The starting design is a nanobody modelled against Rpo5, a subunit of archaeal RNA polymerase.

Target sequence: MAEEAKKVDVLKHFLVPQHQILTKEEAQKLLETYNISPLQLPVILATDPVVKTIGAKPGDIIKITRKGKLGQTFYYRRVV

Starting nanobody: EVQLVESGGGLVQAGGSLRLSCVASGIALAFYDLAWYRQPPGNERDWVATIRPGGIDYADSVKGRFTVSRDNAKNTLYLQMNSLEPEDTATYYCWDEDNKIWGQGTLVTVSS

Folding the sequences together gives this model.
Amino acid sequence: MAEEAKKVDVLKHFLVPQHQILTKEEAQKLLETYNISPLQLPVILATDPVVKTIGAKPGDIIKITRKGKLGQTFYYRRVV
Amino acid sequence: EVQLVESGGGLVQAGGSLRLSCVASGIALAFYDLAWYRQPPGNERDWVATIRPGGIDYADSVKGRFTVSRDNAKNTLYLQMNSLEPEDTATYYCWDEDNKIWGQGTLVTVSS
């Protein structure tokens, strides 16, 4: 598993938006809200450096938070 | 399988309006970066507009005249085109930036 210091460096890089693994409940609520299956979400590779750092596994859904001038926006990706 | 199907093109006089539709299947378009492009006869495809979770951007040539919107329940992306000019004549394409997939296109002809 990655060293704590390396995790902090990757996640603290200001060009990298925050990535959060959704809980089972959060993922279920997202899918139900939009009436979709996970397969309809865009994907992110398990080999992605941020995905590896946060410990996400194939099948997880990641919430990516980007801050813009008009506030926060949320992107969702399924790990594959 | 991911598919994008455009419709709503046709013949319109200058100054007129049209609304194009792009119906998506295989994806939930609300979560994707999508775009409209157009290809004038004999020319390359030109970017028109992009819609993403964070907002909408337009090419300068259409800003103020074209509006992109989406209907998540119908999984459909729209392009409302107002104040059409003969230079807007083109085949209009829907583009999925994440999957790199084009629709088949819909022809818009603006007559003088």

Residues are numbered sequentially along each chain, without an antibody numbering scheme. The nanobody sits mainly on its CDR1 loop. Its Phe31 nestles among the target's Leu30, Tyr34, Ile36, Leu41, Pro42 and Tyr76, while its Tyr32 lies against target Gln40, Leu41 and Pro42 and hydrogen-bonds to the backbone of the first two. Binder Ala28 touches target Ile36 and forms a backbone-to-backbone hydrogen bond with Gln40, and binder Ala30 meets target Tyr34. From CDR2, Pro53 rests on the target's Tyr75.

All structures and effects described here are model predictions, untested by experiment. Each variant makes replacements in the binder and is compared with the incumbent, the best design up to that point.

## Positions 26 and 27

What do G26L and I27M do to the starting design?

Together they are expected to help, and this variant becomes the incumbent. Both CDR1 positions stay at the rim: 26 grazes target Leu39 and Gln40, and 27 grazes Gln40, as before. The new contacts arise elsewhere, between binder Ala28 and target Gln40 and between binder Asp98, in CDR3, and target Pro42. The loop may settle differently, though neither replacement can be credited separately.

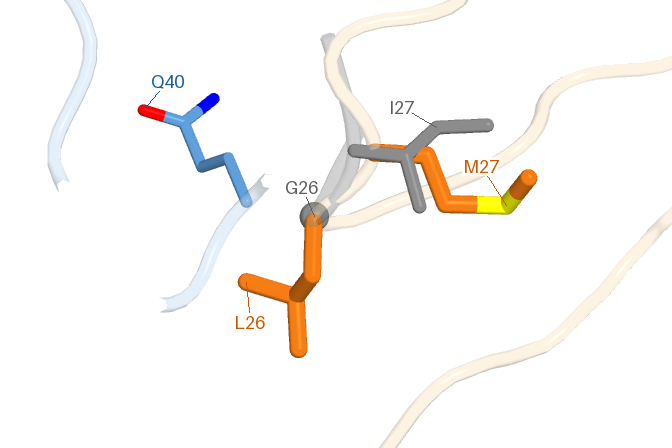
G26L and I27M near target Gln40, with old side chains in gray, new ones in orange and target residues in blue. Only one of the repeated predictions is pictured each time, with dashes for its possible hydrogen bonds; only those that persist from model to model count as bonds in the text.

## Positions 29 and 32

How does the incumbent respond to L29I with Y32F?

The pair is predicted to be neutral and is not kept. Binder residue 29 makes no lasting target contact in either form. Phe32, lacking tyrosine's hydroxyl, loses the hydrogen bonds to the target backbone but lies against Gln40, Leu41 and Pro42. This suggests that the ring supplies much of the position's value.

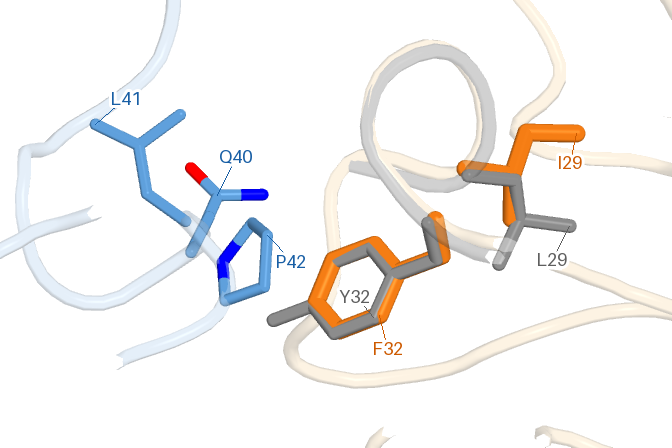
Y32F and L29I with target Gln40, Leu41 and Pro42.

## Positions 32 and 53

What happens when Y32S accompanies P53Y?

Predicted affinity is much lower, and the model cannot place the binder reliably. Serine removes the ring that covered target Leu41 and Pro42, while tyrosine puts a bulky side chain where a compact proline met target Tyr75. Either could be responsible.

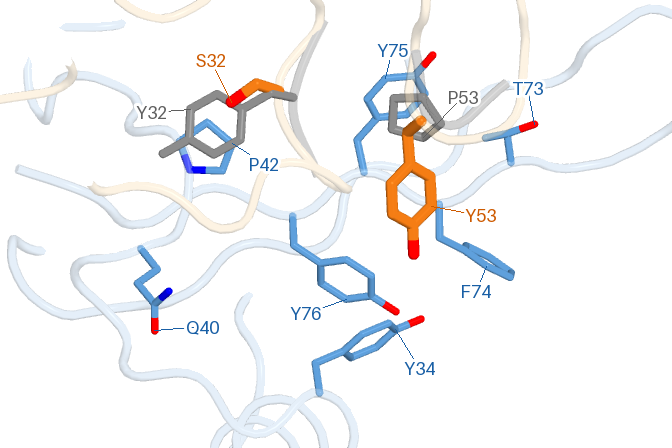
P53Y and Y32S, laid onto the incumbent's pose, with target Tyr34, Gln40, Pro42 and Thr73 through Tyr76.

## Position 32

What does Y32S do by itself?

It is expected to hurt badly, again leaving the binding position uncertain. This replacement therefore suffices for a large loss, and the effect of P53Y remains unknown. Serine has a hydroxyl, but is probably too short to reach the backbone of target Gln40 and Leu41 or to cover Pro42.

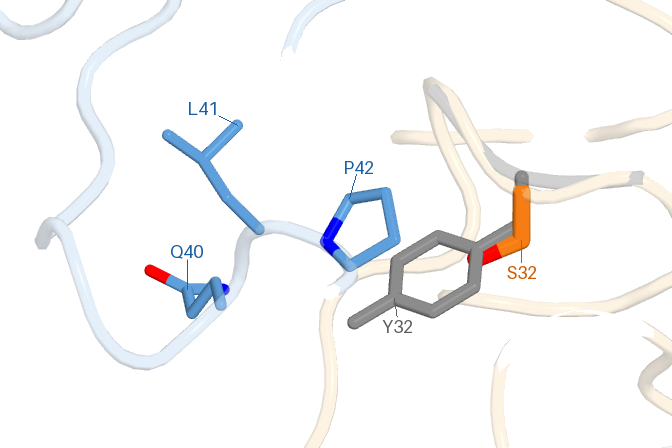
Y32S, laid onto the incumbent's pose, with target Gln40, Leu41 and Pro42.

## Positions 27 and 32

How do M27I and Y32H fare together?

The predicted effect is strongly negative, with no dependable arrangement of the complex. M27I merely restores the binder's starting residue at the rim, so histidine is the likelier cause. Its ring is smaller and more polar than tyrosine's and may suit the nonpolar surface of target Leu41 and Pro42 poorly.

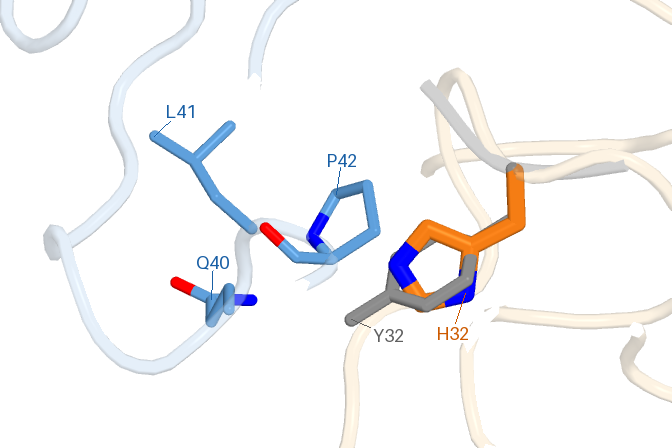
Y32H, laid onto the incumbent's pose, with target Gln40, Leu41 and Pro42.

## Positions 26 and 99

What follows from L26G plus N99T?

This variant is predicted to bind more weakly. Binder residue 26 still skims target Leu39 and Gln40, but Thr99 in CDR3 loses asparagine's faint contact with target Val43. Binder Ala30 regains target Tyr34, while Asp98 leaves target Pro42. That Asp98 contact appeared when Leu26 was introduced, hinting at a link, although the neighboring N99T could also disturb it.

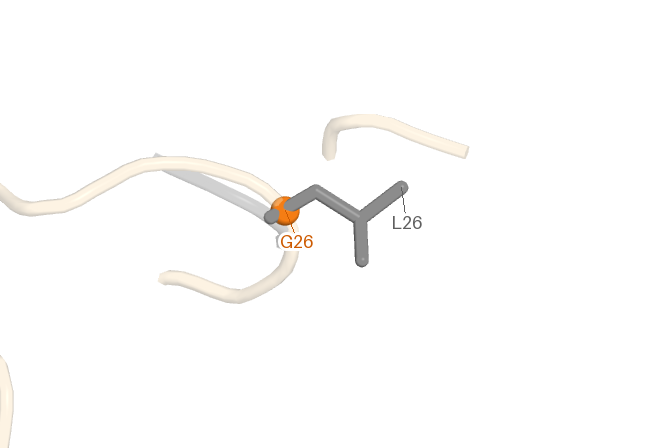
L26G, with no target residue close enough to be drawn.

## Positions 27, 29 and 30

What is the effect of combining M27I, L29I and A30L?

The combination is predicted to be beneficial, and all three replacements pass into the new incumbent. Binder Leu30 reaches target Tyr34, which alanine did not steadily touch in the previous incumbent. Ile27 still only brushes target Gln40, Ile29 makes no regular contact, and binder Ala28 loses some packing against Gln40. A longer nonpolar side chain against the tyrosine ring is the most plausible gain, but it is not tested alone.

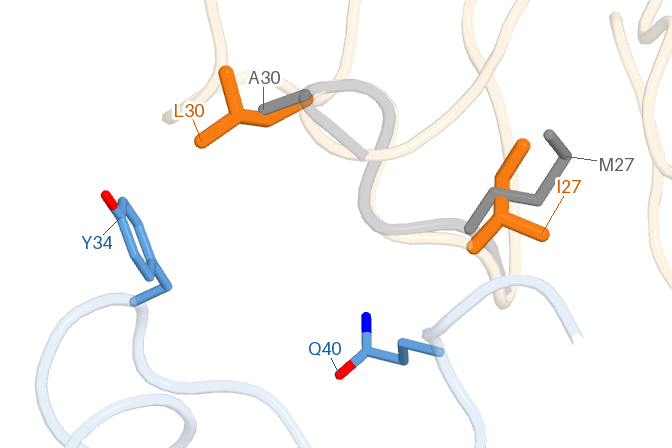
M27I and A30L with target Tyr34 and Gln40.

## Position 32

How does Y32W compare with the incumbent?

Its predicted affinity is far lower, and the model finds no convincing placement. Tyrosine both fitted against target Gln40, Leu41 and Pro42 and bonded to the backbone there. Tryptophan's fused rings may be too wide for that space. Taken with the phenylalanine, histidine and serine variants, this suggests a preference for a single six-membered ring.

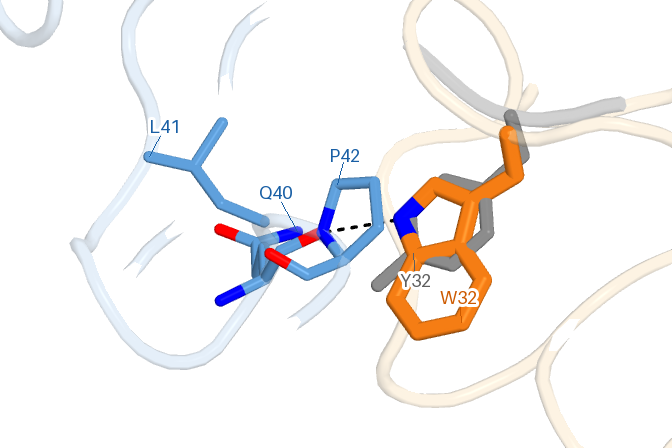
Y32W with target Gln40, Leu41 and Pro42.

## Position 33

What comes of D33E, which lengthens an acidic side chain at the edge of CDR1?

The predicted effect is positive, and Glu33 is carried into the incumbent. Aspartate made only glancing contact with target Tyr75, and glutamate makes no persistent target contact at all. The charge is unchanged, and the contacts do not explain the gain.

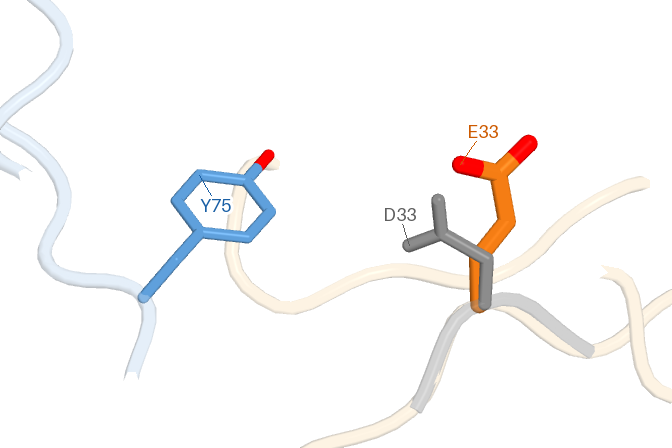
D33E with target Tyr75.

## Positions 27, 53 and 54

What do I27T, P53V and G54H do as a set?

They are expected to hurt severely, and the complex is no longer modelled with confidence. Binder Ile27 was marginal to the interface, but Pro53 leaned on target Tyr75 and the Gly54 backbone hydrogen-bonded to it. Proline and glycine often shape tight turns, so replacing both may distort CDR2, though the blame cannot be apportioned.

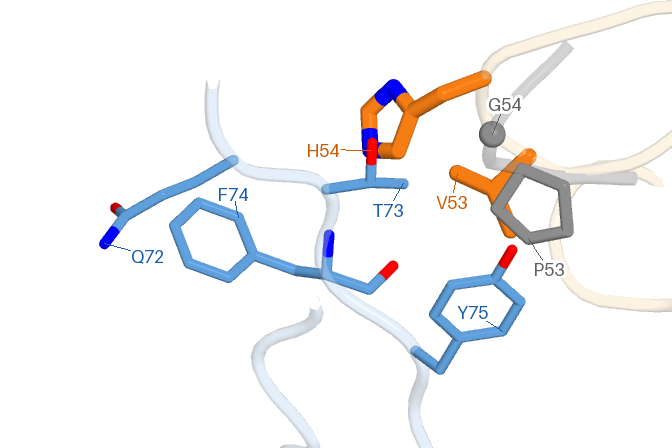
G54H and P53V, laid onto the incumbent's pose, with target Gln72, Thr73, Phe74 and Tyr75.

## Positions 30, 31 and 98

How does a variant carrying L30F, F31L and D98E perform?

It is predicted to bind much more weakly, and its placement is unresolved. Each replacement alters an existing contact. Binder Leu30 met target Tyr34, Phe31 filled the hydrophobic patch, and Asp98 touched target Pro42 while forming a salt bridge with target Arg77. Leucine may underfill the Phe31 site, but added bulk at 30 or a longer acid at 98 could also contribute.

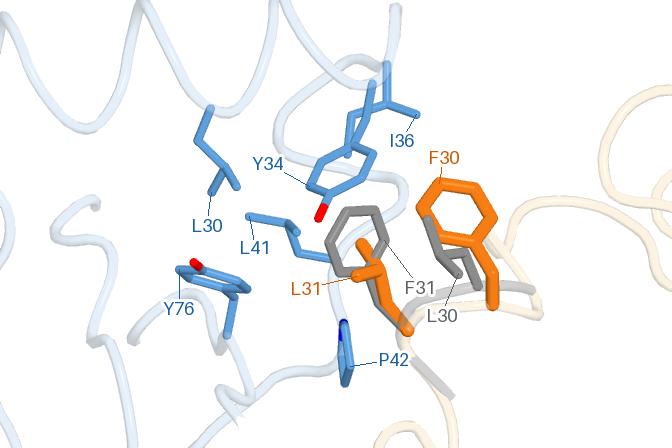
F31L and L30F with target Leu30, Tyr34, Ile36, Leu41, Pro42 and Tyr76.

## Positions 30, 52 and 54

What results from L30G, R52Y and G54N?

The trio is predicted to be strongly deleterious. Binder Gly30 has no side chain to reach target Tyr34, and Asn54 touches target Thr73 in place of glycine's backbone hydrogen bond to Tyr75. Binder residue 52 just skims Tyr75 as either arginine or tyrosine. The lost contacts at 30 and 54 are both plausible causes.

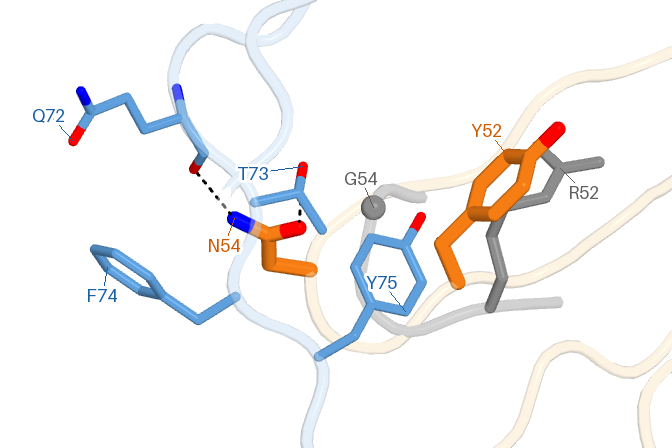
G54N and R52Y with target Gln72, Thr73, Phe74 and Tyr75.

## Positions 28, 30 and 52

Where do A28Y, L30F and R52M leave the design?

Predicted affinity is much lower. Binder Tyr28 keeps alanine's contacts with target Ile36 and Gln40 and adds Tyr34, which binder Phe30 also touches, while Met52 remains peripheral to target Tyr75. However, binder Phe31 loses contact with target Leu30. The two new rings may crowd Tyr34 and unseat Phe31, although losing the charge of binder Arg52 could matter too.

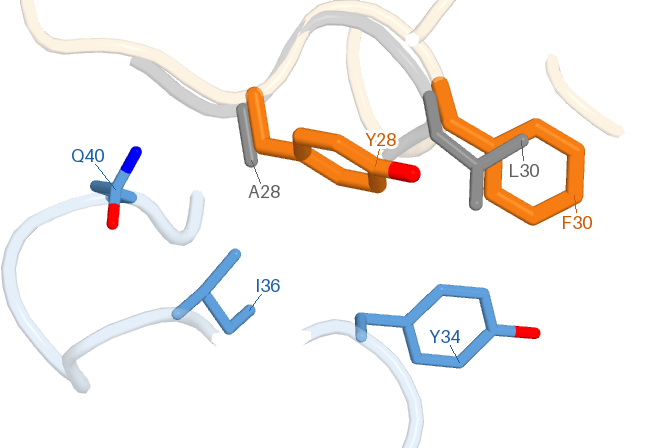
A28Y and L30F with target Tyr34, Ile36 and Gln40.

## Position 53

What does P53V do alone?

Its predicted effect is large and negative. Binder Val53 rests against target Tyr75 just as proline did, so the contacts do not account for the loss. Proline's restricted backbone may hold CDR2 in a shape that valine cannot maintain. This replacement could also explain much of the earlier loss with I27T and G54H.

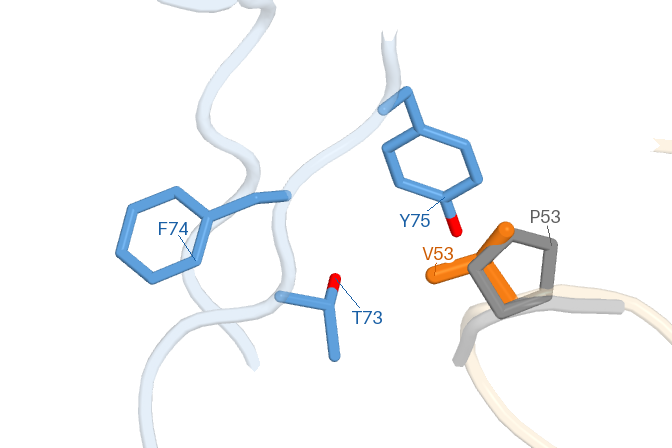
P53V with target Thr73, Phe74 and Tyr75.

## Positions 26, 28 and 32

What happens with L26G, A28V and Y32F together?

They are expected to hurt greatly, leaving no trustworthy model of the complex. Branched valine may crowd the spot where binder Ala28 meets target Ile36 and bonds to Gln40. Phe32 cannot make tyrosine's side-chain hydrogen bonds, though it was tolerated earlier, and glycine removes the leucine near target Leu39. The individual effects are not separated here.

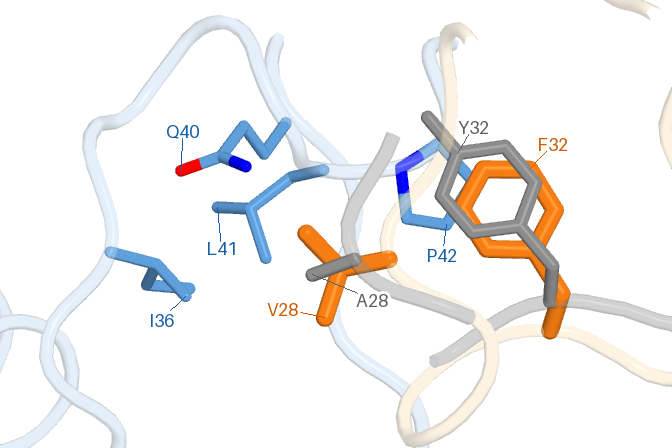
Y32F and A28V with target Ile36, Gln40, Leu41 and Pro42.

## Position 26

What is the effect of L26G on its own?

The variant is predicted to bind far more weakly. Either residue makes only fleeting contact with target Leu39 and Gln40, so direct contacts offer no explanation. Glycine may leave the start of CDR1 too flexible. That would fit the gain when Leu26 arrived and the losses in both other variants that removed it.

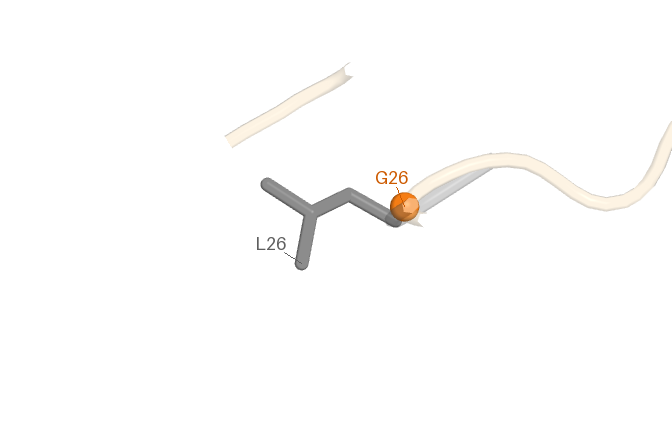
L26G, with no target residue near enough to appear.

## What the target favors

The best design overall is the incumbent established by D33E. It carries G26L, L29I, A30L and D33E relative to the start, with position 27 back at isoleucine. It is predicted to bind much more tightly than the starting design, and its interface is modelled with moderate confidence.

Final nanobody: EVQLVESGGGLVQAGGSLRLSCVASLIAILFYELAWYRQPPGNERDWVATIRPGGIDYADSVKGRFTVSRDNAKNTLYLQMNSLEPEDTATYYCWDEDNKIWGQGTLVTVSS

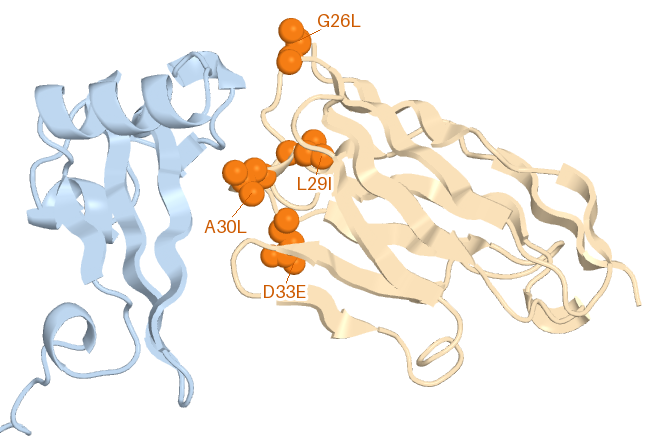
The whole final complex, with the target in pale blue, the binder in pale orange and side chains that differ from the start as orange spheres.

The predictions favor a CDR1 that covers the target's hydrophobic patch with closely fitted side chains. Binder Phe31 sits at its center, and position 32 wants tyrosine against target Gln40, Leu41 and Pro42, with phenylalanine apparently tolerated. A small Ala28 beside target Ile36 and a medium-sized Leu30 against target Tyr34 complete the fit, although both preferences rest on combined replacements.

Around this core, the favored design keeps Pro53 and Gly54 against target Tyr75, and an acidic Asp98 paired with target Arg77. Leu26 and Glu33 are each predicted to help despite making little or no target contact.

The clearest things to avoid are serine or tryptophan at 32, valine at 53 and glycine at 26. Histidine at 32, extra bulk at 28 or 30, glycine at 30 and replacements of Phe31 or Gly54 also look unfavorable, but appear only alongside other changes.